User: What surface does this nanobody cover on holo-[acyl-carrier-protein] synthase from Rhizobiaceae?

Target: MIVGIGADLIEVERIADALAHRGDRFVARFCTDAEQLATPALAPASYYATVFAVKEAVLKALGTGISRWVSWHDINISVGPIKICIELEGGAKRRLSKLGGGEIHCCIGGSKAYVQAFVLIEQAPFSRIVQAR

Starting nanobody: QVQLQESGGGLVQAGGSLRLSCAASGSILSINVMGWYRQAPGKQRELVAAIATGGMAIYANSVKGRFTISRDNAANTVYLQMNSLKPEDTAVYYCNVVNILSPSKLIQYWGQGTQVTVSS

In silico complex, binder last:
């Protein structure tokens, strides 16, 4: 069963403009320290667009937005060569548990100009494991 | 409100291919997710693949690279191309549609399932 769905689309130029104007202050608003340390030497705007889009899609899938007990920094994104890893902590993790959520699935799409993120939260299988016994 | 009809299941030898189809009818919202789940005997139902209206797709790790999900929005039909089939892919495959009414309101519909059996 699906307990959460979220999607986001971000223009890379919008991120590039924010980086040019505001620099590290812009990034610190939505990135963890680990995400900032992982910034690639080439195409940093595309990397930050990916982090932004995935976090927005996760927040939508959790159904709460940013303003309550869930912040950008509760979500940790690792961008690998073939896989996006999502780890939740704090308020985001508590919200995932409240939804009965288990695995968080993610995919990324787009072009040179934009990044799309699609997130799906699958229900944890706890009750069915108990019944099978 | 939404009715789902799966087809394309059957018996196939390991290494073979099958293509599943699911036609959806009724009140399908413009923002939706179509997908496939499977359930093997004595196991929990698990996600196989899902695809959004815009064409973005998610796959379970166990099927990535072997299975391809696609959709025809005009026909409200979702497909699962299954290549390089293994005995562990043996299961009942269920079609799923999720209508997204709001960020906090998802309505899910399930098909009756189609059997896929992969022999050694």
């Amino acid at each position: 069963m699906i307990v959460g769905i979220g999607a986001d689309l971000i223009e890379v130029e919008r991120i590039a403009d924010a980086l040019a104007h505001r620099g590290d202050r812009f990034v610190a608003r939505f990135c963890t320290d680990a995400e900032q340390l992982a910034t690639p030497a080439l195409a940093p705007a595309s990397y930050y667009a990916t982090v932004f889009a995935v976090k927005e899609a996760v927040l939508k899938a959790l159904g709460t937005g940013i303003s309550r007990w869930v912040s950008w920094h509760d979500i940790n994104i690792s961008v690998g060569p073939i896989k996006i890893c999502i780890e939740l902590e704090g308020g985001a993790k508590r919200r995932l548990s409240k939804l009965g959520g288990g695995e968080i699935h993610c995919c990324i799409g787009g072009s040179k100009a934009y990044v799309q993120a699609f997130v799906l939260i699958e229900q944890a299988p706890f009750s069915r494991i108990v019944q099978a016994r | 409100q939404v009715q789902l009809q799966e087809s394309g299941g059957g018996l196939v030898q390991a290494g073979g291919s099958l293509r599943l189809s699911c036609a959806a009818s009724g009140s399908i919202l413009s923002i939706n997710v179509m997908g496939w789940y499977r359930q093997a005997p004595g196991k929990q139902r698990e996600l196989v693949a899902a695809i959004a209206t815009g064409g973005m797709a998610i796959y379970a790790n166990s099927v990535k690279g072997r299975f391809t999900i696609s959709r025809d929005n005009a026909a409200n039909t979702v497909y699962l191309q299954m290549n390089s089939l293994k005995p562990e892919d043996t299961a009942v495959y269920y079609c799923n549609v999720v209508n997204i009414l709001s960020p906090s309101k998802l309505i899910q519909y399930w098909g009756q399932g189609t059997q896929v059996t992969v022999s050694s």

Expert: It covers a largely hydrophobic face, mostly strands, running from the target's I2, G4 and I5 across F118 to H105–I108. Numbering is sequential along each chain, with no antibody scheme. All structures and outcomes here are computed predictions judged at the interface, not measurements.

User: Mutations are all in the nanobody, each variant built on the running best. What about Q108Y? CDR3's Q108 lies against target I2 and hydrogen-bonds to its backbone.

Expert: It is expected to reduce affinity sharply. No reliable binding pose emerges, probably because tyrosine cannot reproduce the amide's hydrogen bond in that space.

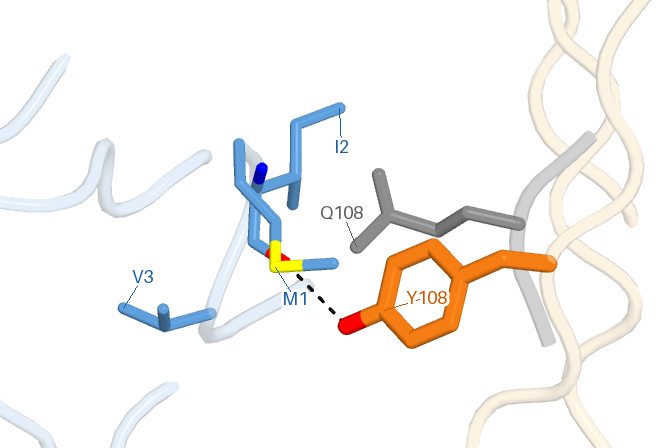
Q108Y near target M1, I2 and V3, with the old side chain gray, the new one orange and target residues blue. Throughout, dashed lines are the polar contacts of just the one model drawn; the description keeps to bonds found in a majority of the models.

User: And V33I+I58M? CDR1's V33 contacts target I5 and F118, while CDR2's I58 covers H105, C106, C107 and F118.

Expert: The calculation strongly disfavors the pair and cannot place the nanobody with confidence. Either longer side chain might crowd the sheet.

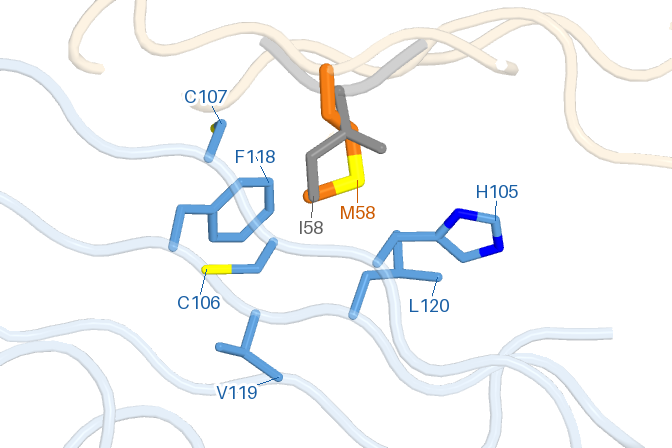
I58M beside target H105–C107 and F118–L120.

User: What does I58V do alone, at that same patch?

Expert: The modelled interface improves, making this the running best. V58 keeps target H105, C106 and F118 and exchanges C107 for L120, while framework L47 gains packing against target E122. Losing a methyl group may let the surfaces settle together.

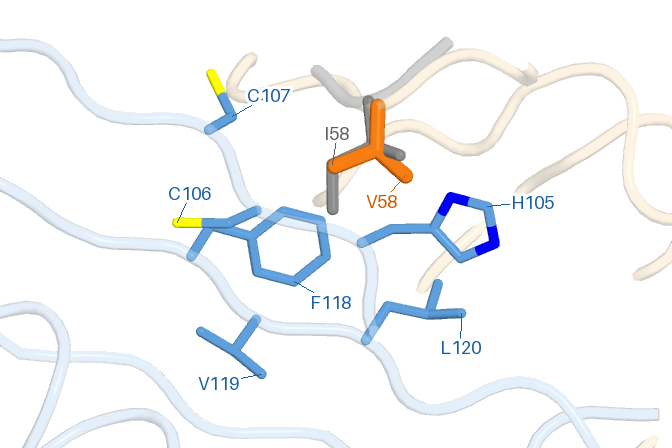
I58V beside target H105–C107 and F118–L120.

User: Next is P103Q+S104R+L106P in CDR3. P103 grazes target I5 and K60, S104 grazes G63, and L106 rests on G4 and I5.

Expert: The predicted effect is strongly negative, with no dependable pose. Moving a proline could reshape the loop, and arginine could be repelled by target K60, but the causes are inseparable.

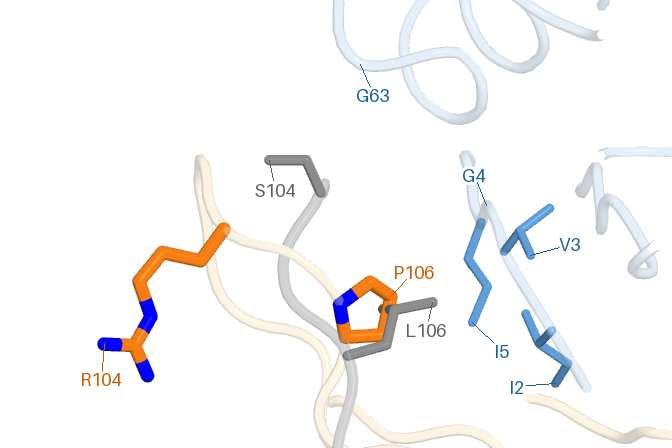
L106P and S104R near target I2–I5 and G63.

User: How about M56E+V58I+L106F? CDR2's M56 spans target C107, I108, Q116, A117 and F118; V58 and L106 sit on their strand patches.

Expert: This is far inferior by the score, and its placement is uncertain. It undoes the earlier gain at 58 and puts a charge on a mostly nonpolar patch, either of which could contribute.

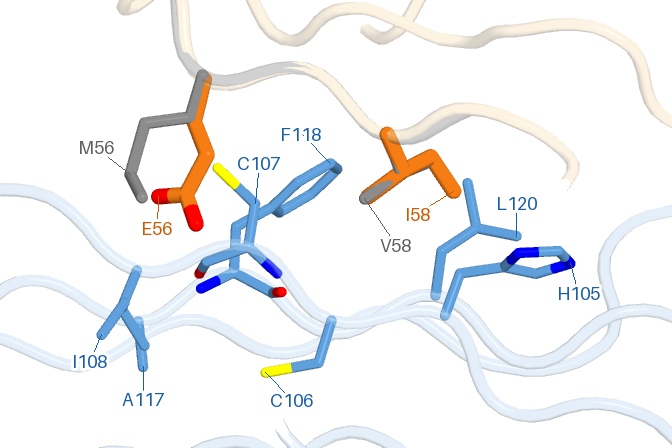
V58I and M56E, overlaid on the earlier pose, near target H105–I108, A117, F118 and L120.

User: What of V58L+Y59E? Both touch target H105, though Y59 only lightly.

Expert: The modelled interface deteriorates. L58 trades target C106 and L120 for C107, E59 makes no lasting contact, and nanobody L47 picks up L120. Leucine may fit less neatly than valine, although removing the tyrosine could also matter.

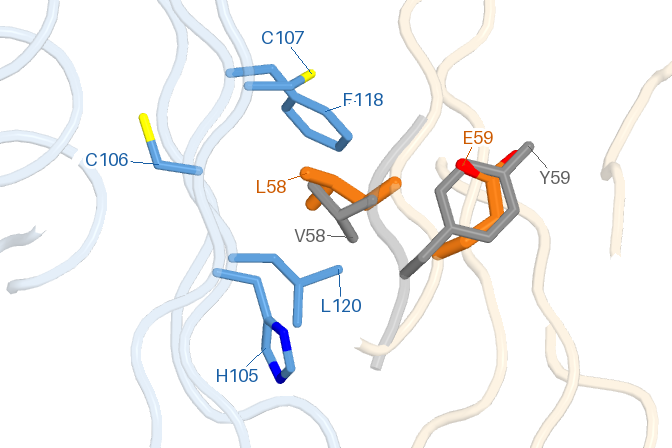
V58L and Y59E near target H105–C107, F118 and L120.

User: And M56E+K105R? M56 has its broad patch around target F118, while nanobody K105 has no stable contact.

Expert: The pair is expected to reduce affinity greatly, and no trustworthy pose results. Since K105R conserves charge at a noncontacting position, the cost of burying glutamate is the likelier cause.

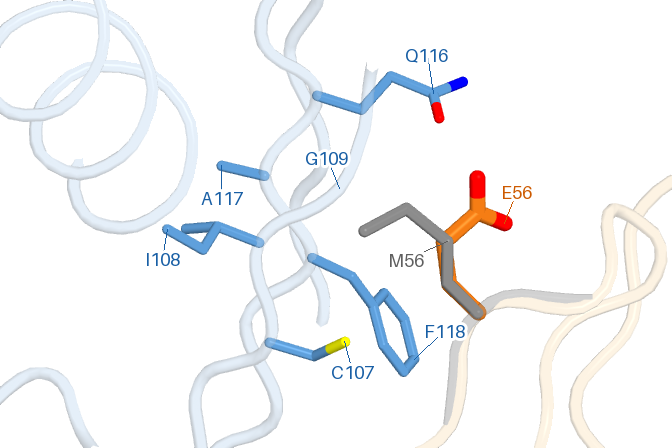
M56E, overlaid on the earlier pose, near target C107–G109 and Q116–F118.

User: What happens with just M56S on that patch?

Expert: It is heavily disfavored by the calculation, again without a convincing pose. Serine is uncharged but short and polar, which suggests that the patch needs methionine's long nonpolar reach.

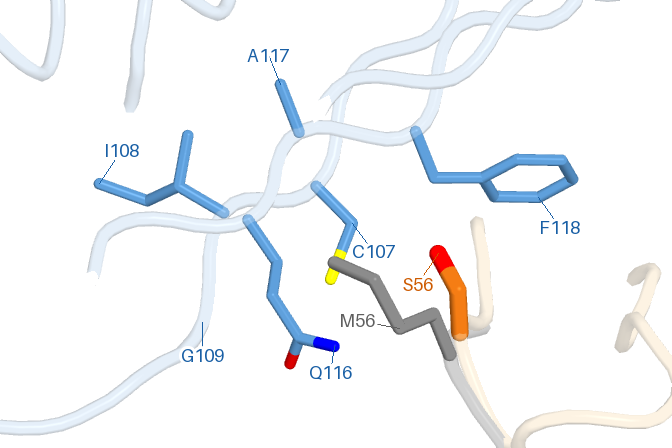
M56S, overlaid on the earlier pose, near target C107–G109 and Q116–F118.

User: Then A57P+Y59H+L106F? A57 brushes target C107, Y59 brushes H105, and L106 contacts G4 and I5.

Expert: The score ranks it far inferior, and the binding mode is unresolved. Proline might distort the backbone between nanobody M56 and V58, though this variant cannot establish that.

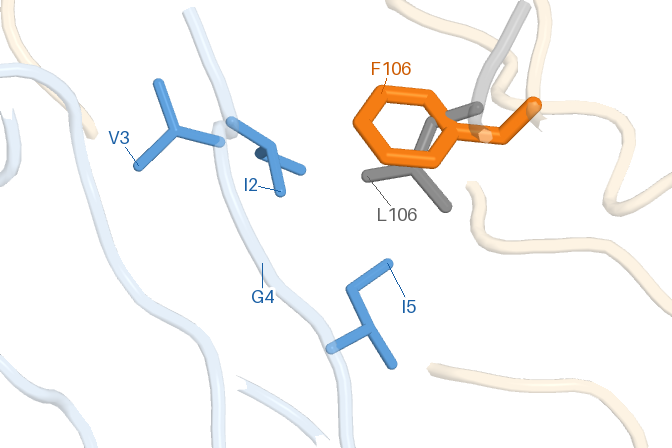
L106F, overlaid on the earlier pose, near target I2–I5.

User: What about S104A+L106Q, changing the light touch on target G63 and the packing on G4 and I5?

Expert: The predicted effect is negative. A104 still skims G63; Q106 contacts I5 and hydrogen-bonds to its backbone, but loses G4. The new bond may not repay the lost hydrophobic coverage.

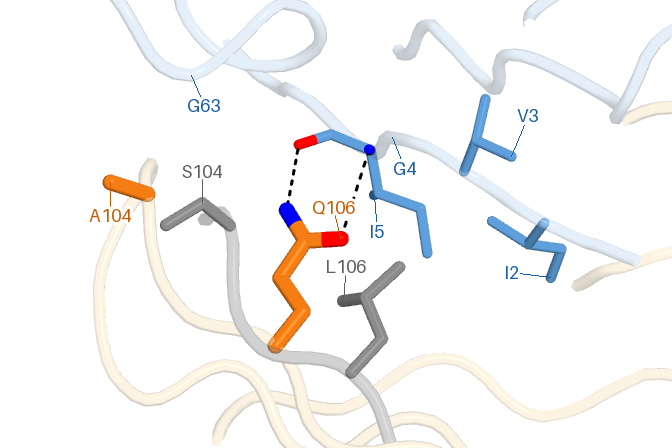
L106Q and S104A near target I2–I5 and G63.

User: And N96R+L106F? CDR3's N96 just reaches target I2, near L106's site on G4 and I5.

Expert: The modelled interface deteriorates severely, leaving no credible pose. A long, charged arginine beside nonpolar I2 is a plausible but unisolated cause.

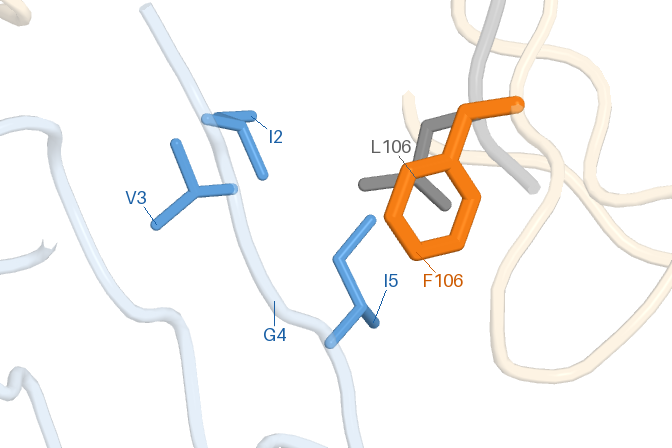
L106F near target I2–I5.

User: What does L106F do by itself over target G4 and I5?

Expert: The predicted effect is neutral, so the running best keeps leucine. F106 adds target V3, and nanobody W110 gains M1, without a net benefit. The ring is tolerated, so the earlier losses with L106F probably involve its companion mutations.

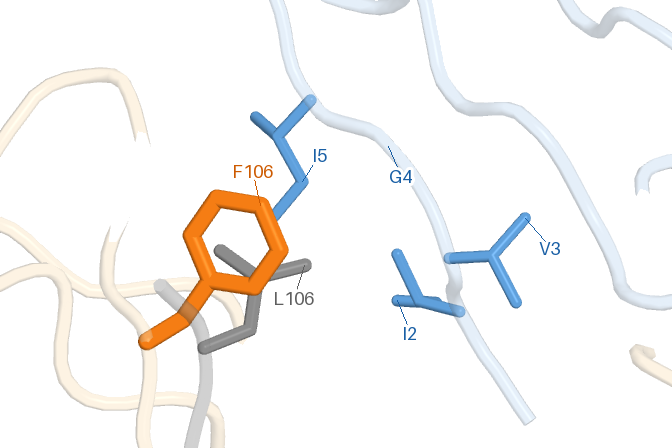
L106F alone beside target I2–I5.

User: How does A57V+Y59W fare, given their faint contacts with target C107 and H105?

Expert: The calculation strongly disfavors it and settles on no reliable pose. Extra bulk on either side of nanobody V58 may disturb how CDR2 sits.

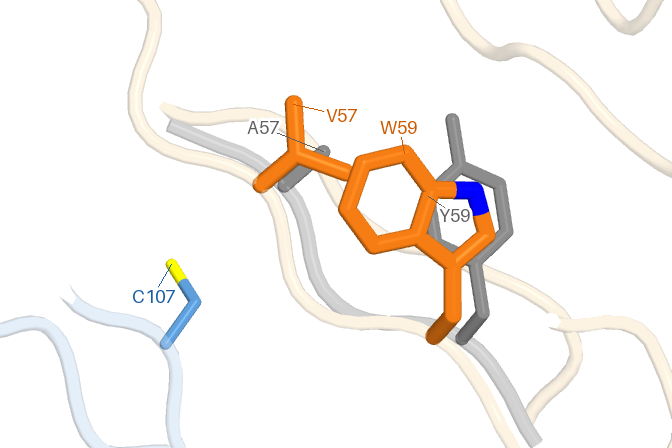
A57V and Y59W near target C107.

User: And A57E+S104N, which replaces residues skimming target C107 and G63?

Expert: It is expected to reduce affinity substantially, and the pose is doubtful. Such light original contacts do not explain so large a loss.

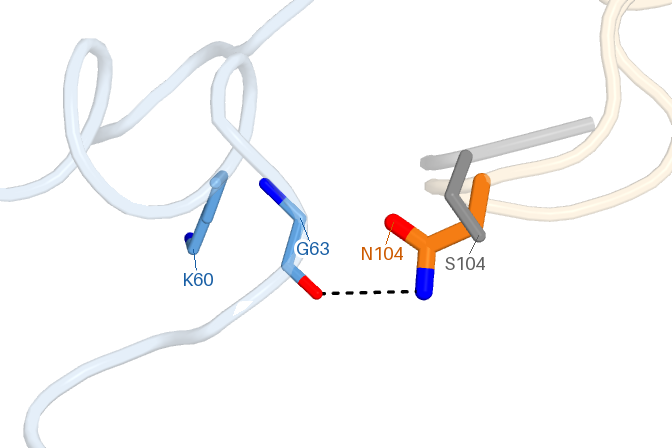
S104N near target K60 and G63.

User: What about A52N+S104Q? CDR2's A52 sits against target F118, and S104 only grazes G63.

Expert: This is superior by the score and becomes the running best. N52 stays on F118, while Q104 packs against G63 and hydrogen-bonds to its backbone. Glutamine's reach is a plausible explanation, but neither mutation is tested alone.

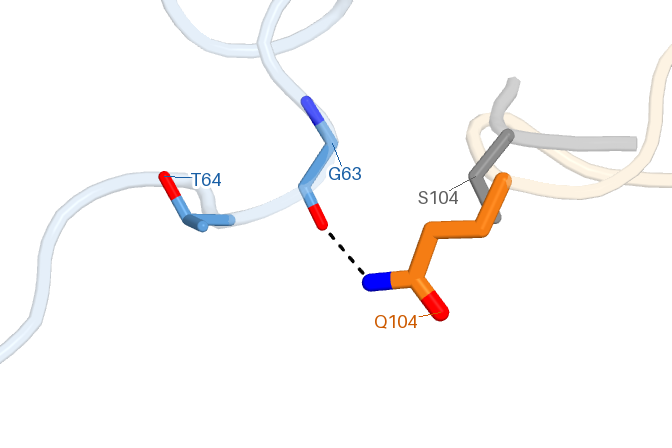
S104Q near target G63 and T64.

User: Next, N52I+V58T+L106M? N52 and V58 share target F118, and L106 covers G4 and I5.

Expert: The predicted effect is very negative. The nanobody shifts, and none of the new residues holds a contact. Its L47 and V98 lose target E122 and I5, and Q44 loses a hydrogen bond to the target's F126 backbone. A hydroxyl at 58 or crowding at 52 might dislodge it.

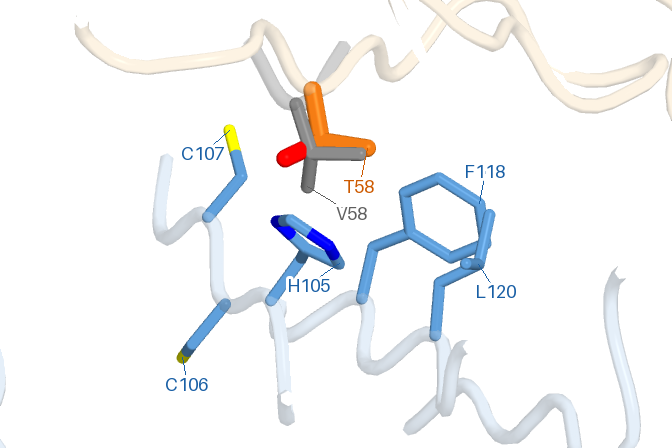
V58T near target H105–C107, F118 and L120.

User: And A50V+I100L+P103H? CDR2's A50 lightly touches target F118 and L120, I100 packs against I5, and P103 skims K60 and G63.

Expert: The combination is expected to enhance affinity and becomes the running best. V50 packs against target I2 and L120, and nanobody L106 extends to I2 and V3. L100 now only brushes I5, H103 has no persistent contact, and framework Y37 and Q44 lose contacts with target M1, P125 and F126. Valine may fill a hydrophobic gap, though the credit belongs to the set.

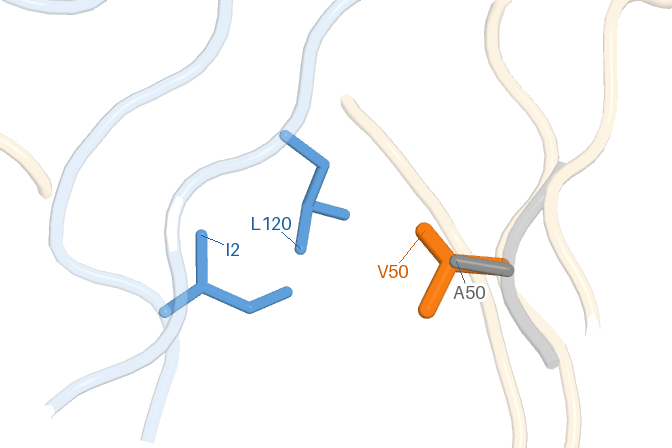
A50V beside target I2 and L120.

User: What about I31E+A57Y+L106Q? CDR1's I31 grazes target I5, A57 grazes C107 and F118, and L106 covers I2 through I5.

Expert: The modelled interface deteriorates markedly. E31 loses touch, Y57 remains peripheral, and Q106 keeps only I5. Nanobody V50 and V58 lose target I2 and L120 respectively, while Q44 gains F126 and L47 trades E122 for L120. Thinner hydrophobic packing probably contributes, as in the other L106Q variant.

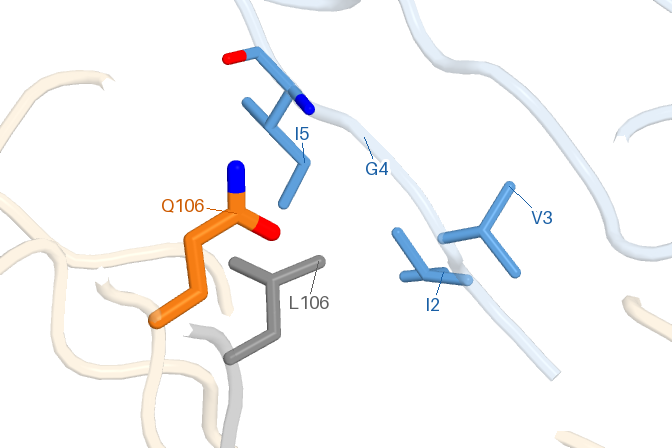
L106Q beside target I2–I5.

User: Which design is best overall?

Expert: The one carrying A50V+A52N+I58V+I100L+P103H+S104Q. It is far superior to the start by the score, with a confidently predicted interface.

Final nanobody: QVQLQESGGGLVQAGGSLRLSCAASGSILSINVMGWYRQAPGKQRELVAVINTGGMAVYANSVKGRFTISRDNAANTVYLQMNSLKPEDTAVYYCNVVNLLSHQKLIQYWGQGTQVTVSS

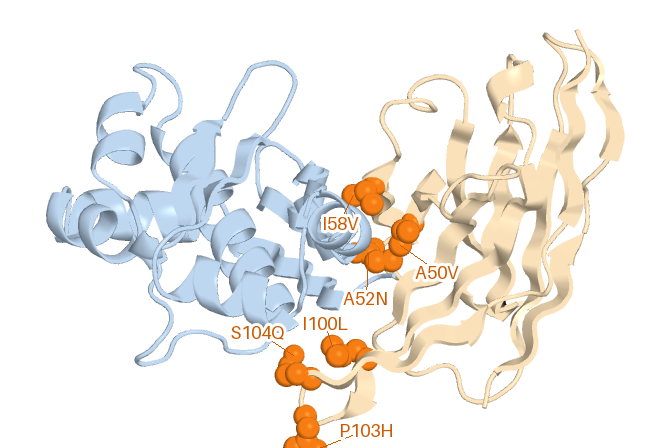
The final complex, with the target pale blue, the nanobody pale orange and side chains differing from the start as orange spheres.

User: So what does this target want from a binder?

Expert: The predictions favor closely fitted nonpolar side chains across its strands. That means a long methionine at binder position 56 over target C107, I108 and Q116–F118, and a compact valine at 58 against H105, F118 and L120. Binder V33 bridges target I5 and F118, and V50 bridges I2 and L120. At 106, leucine or phenylalanine suits the target's N-terminal strand.

The favored polar residues are binder Q108, hydrogen-bonded to the target's I2 backbone, and, more tentatively, N52 against F118 and Q104 against G63, although Q104's hydrogen bond does not persist in the final model.

The predictions argue against short or charged residues at 56, tyrosine at 108 and glutamine at 106. Longer or polar residues at 58 and replacements at 57 or 59 also look risky, though that evidence comes mostly from combined mutations.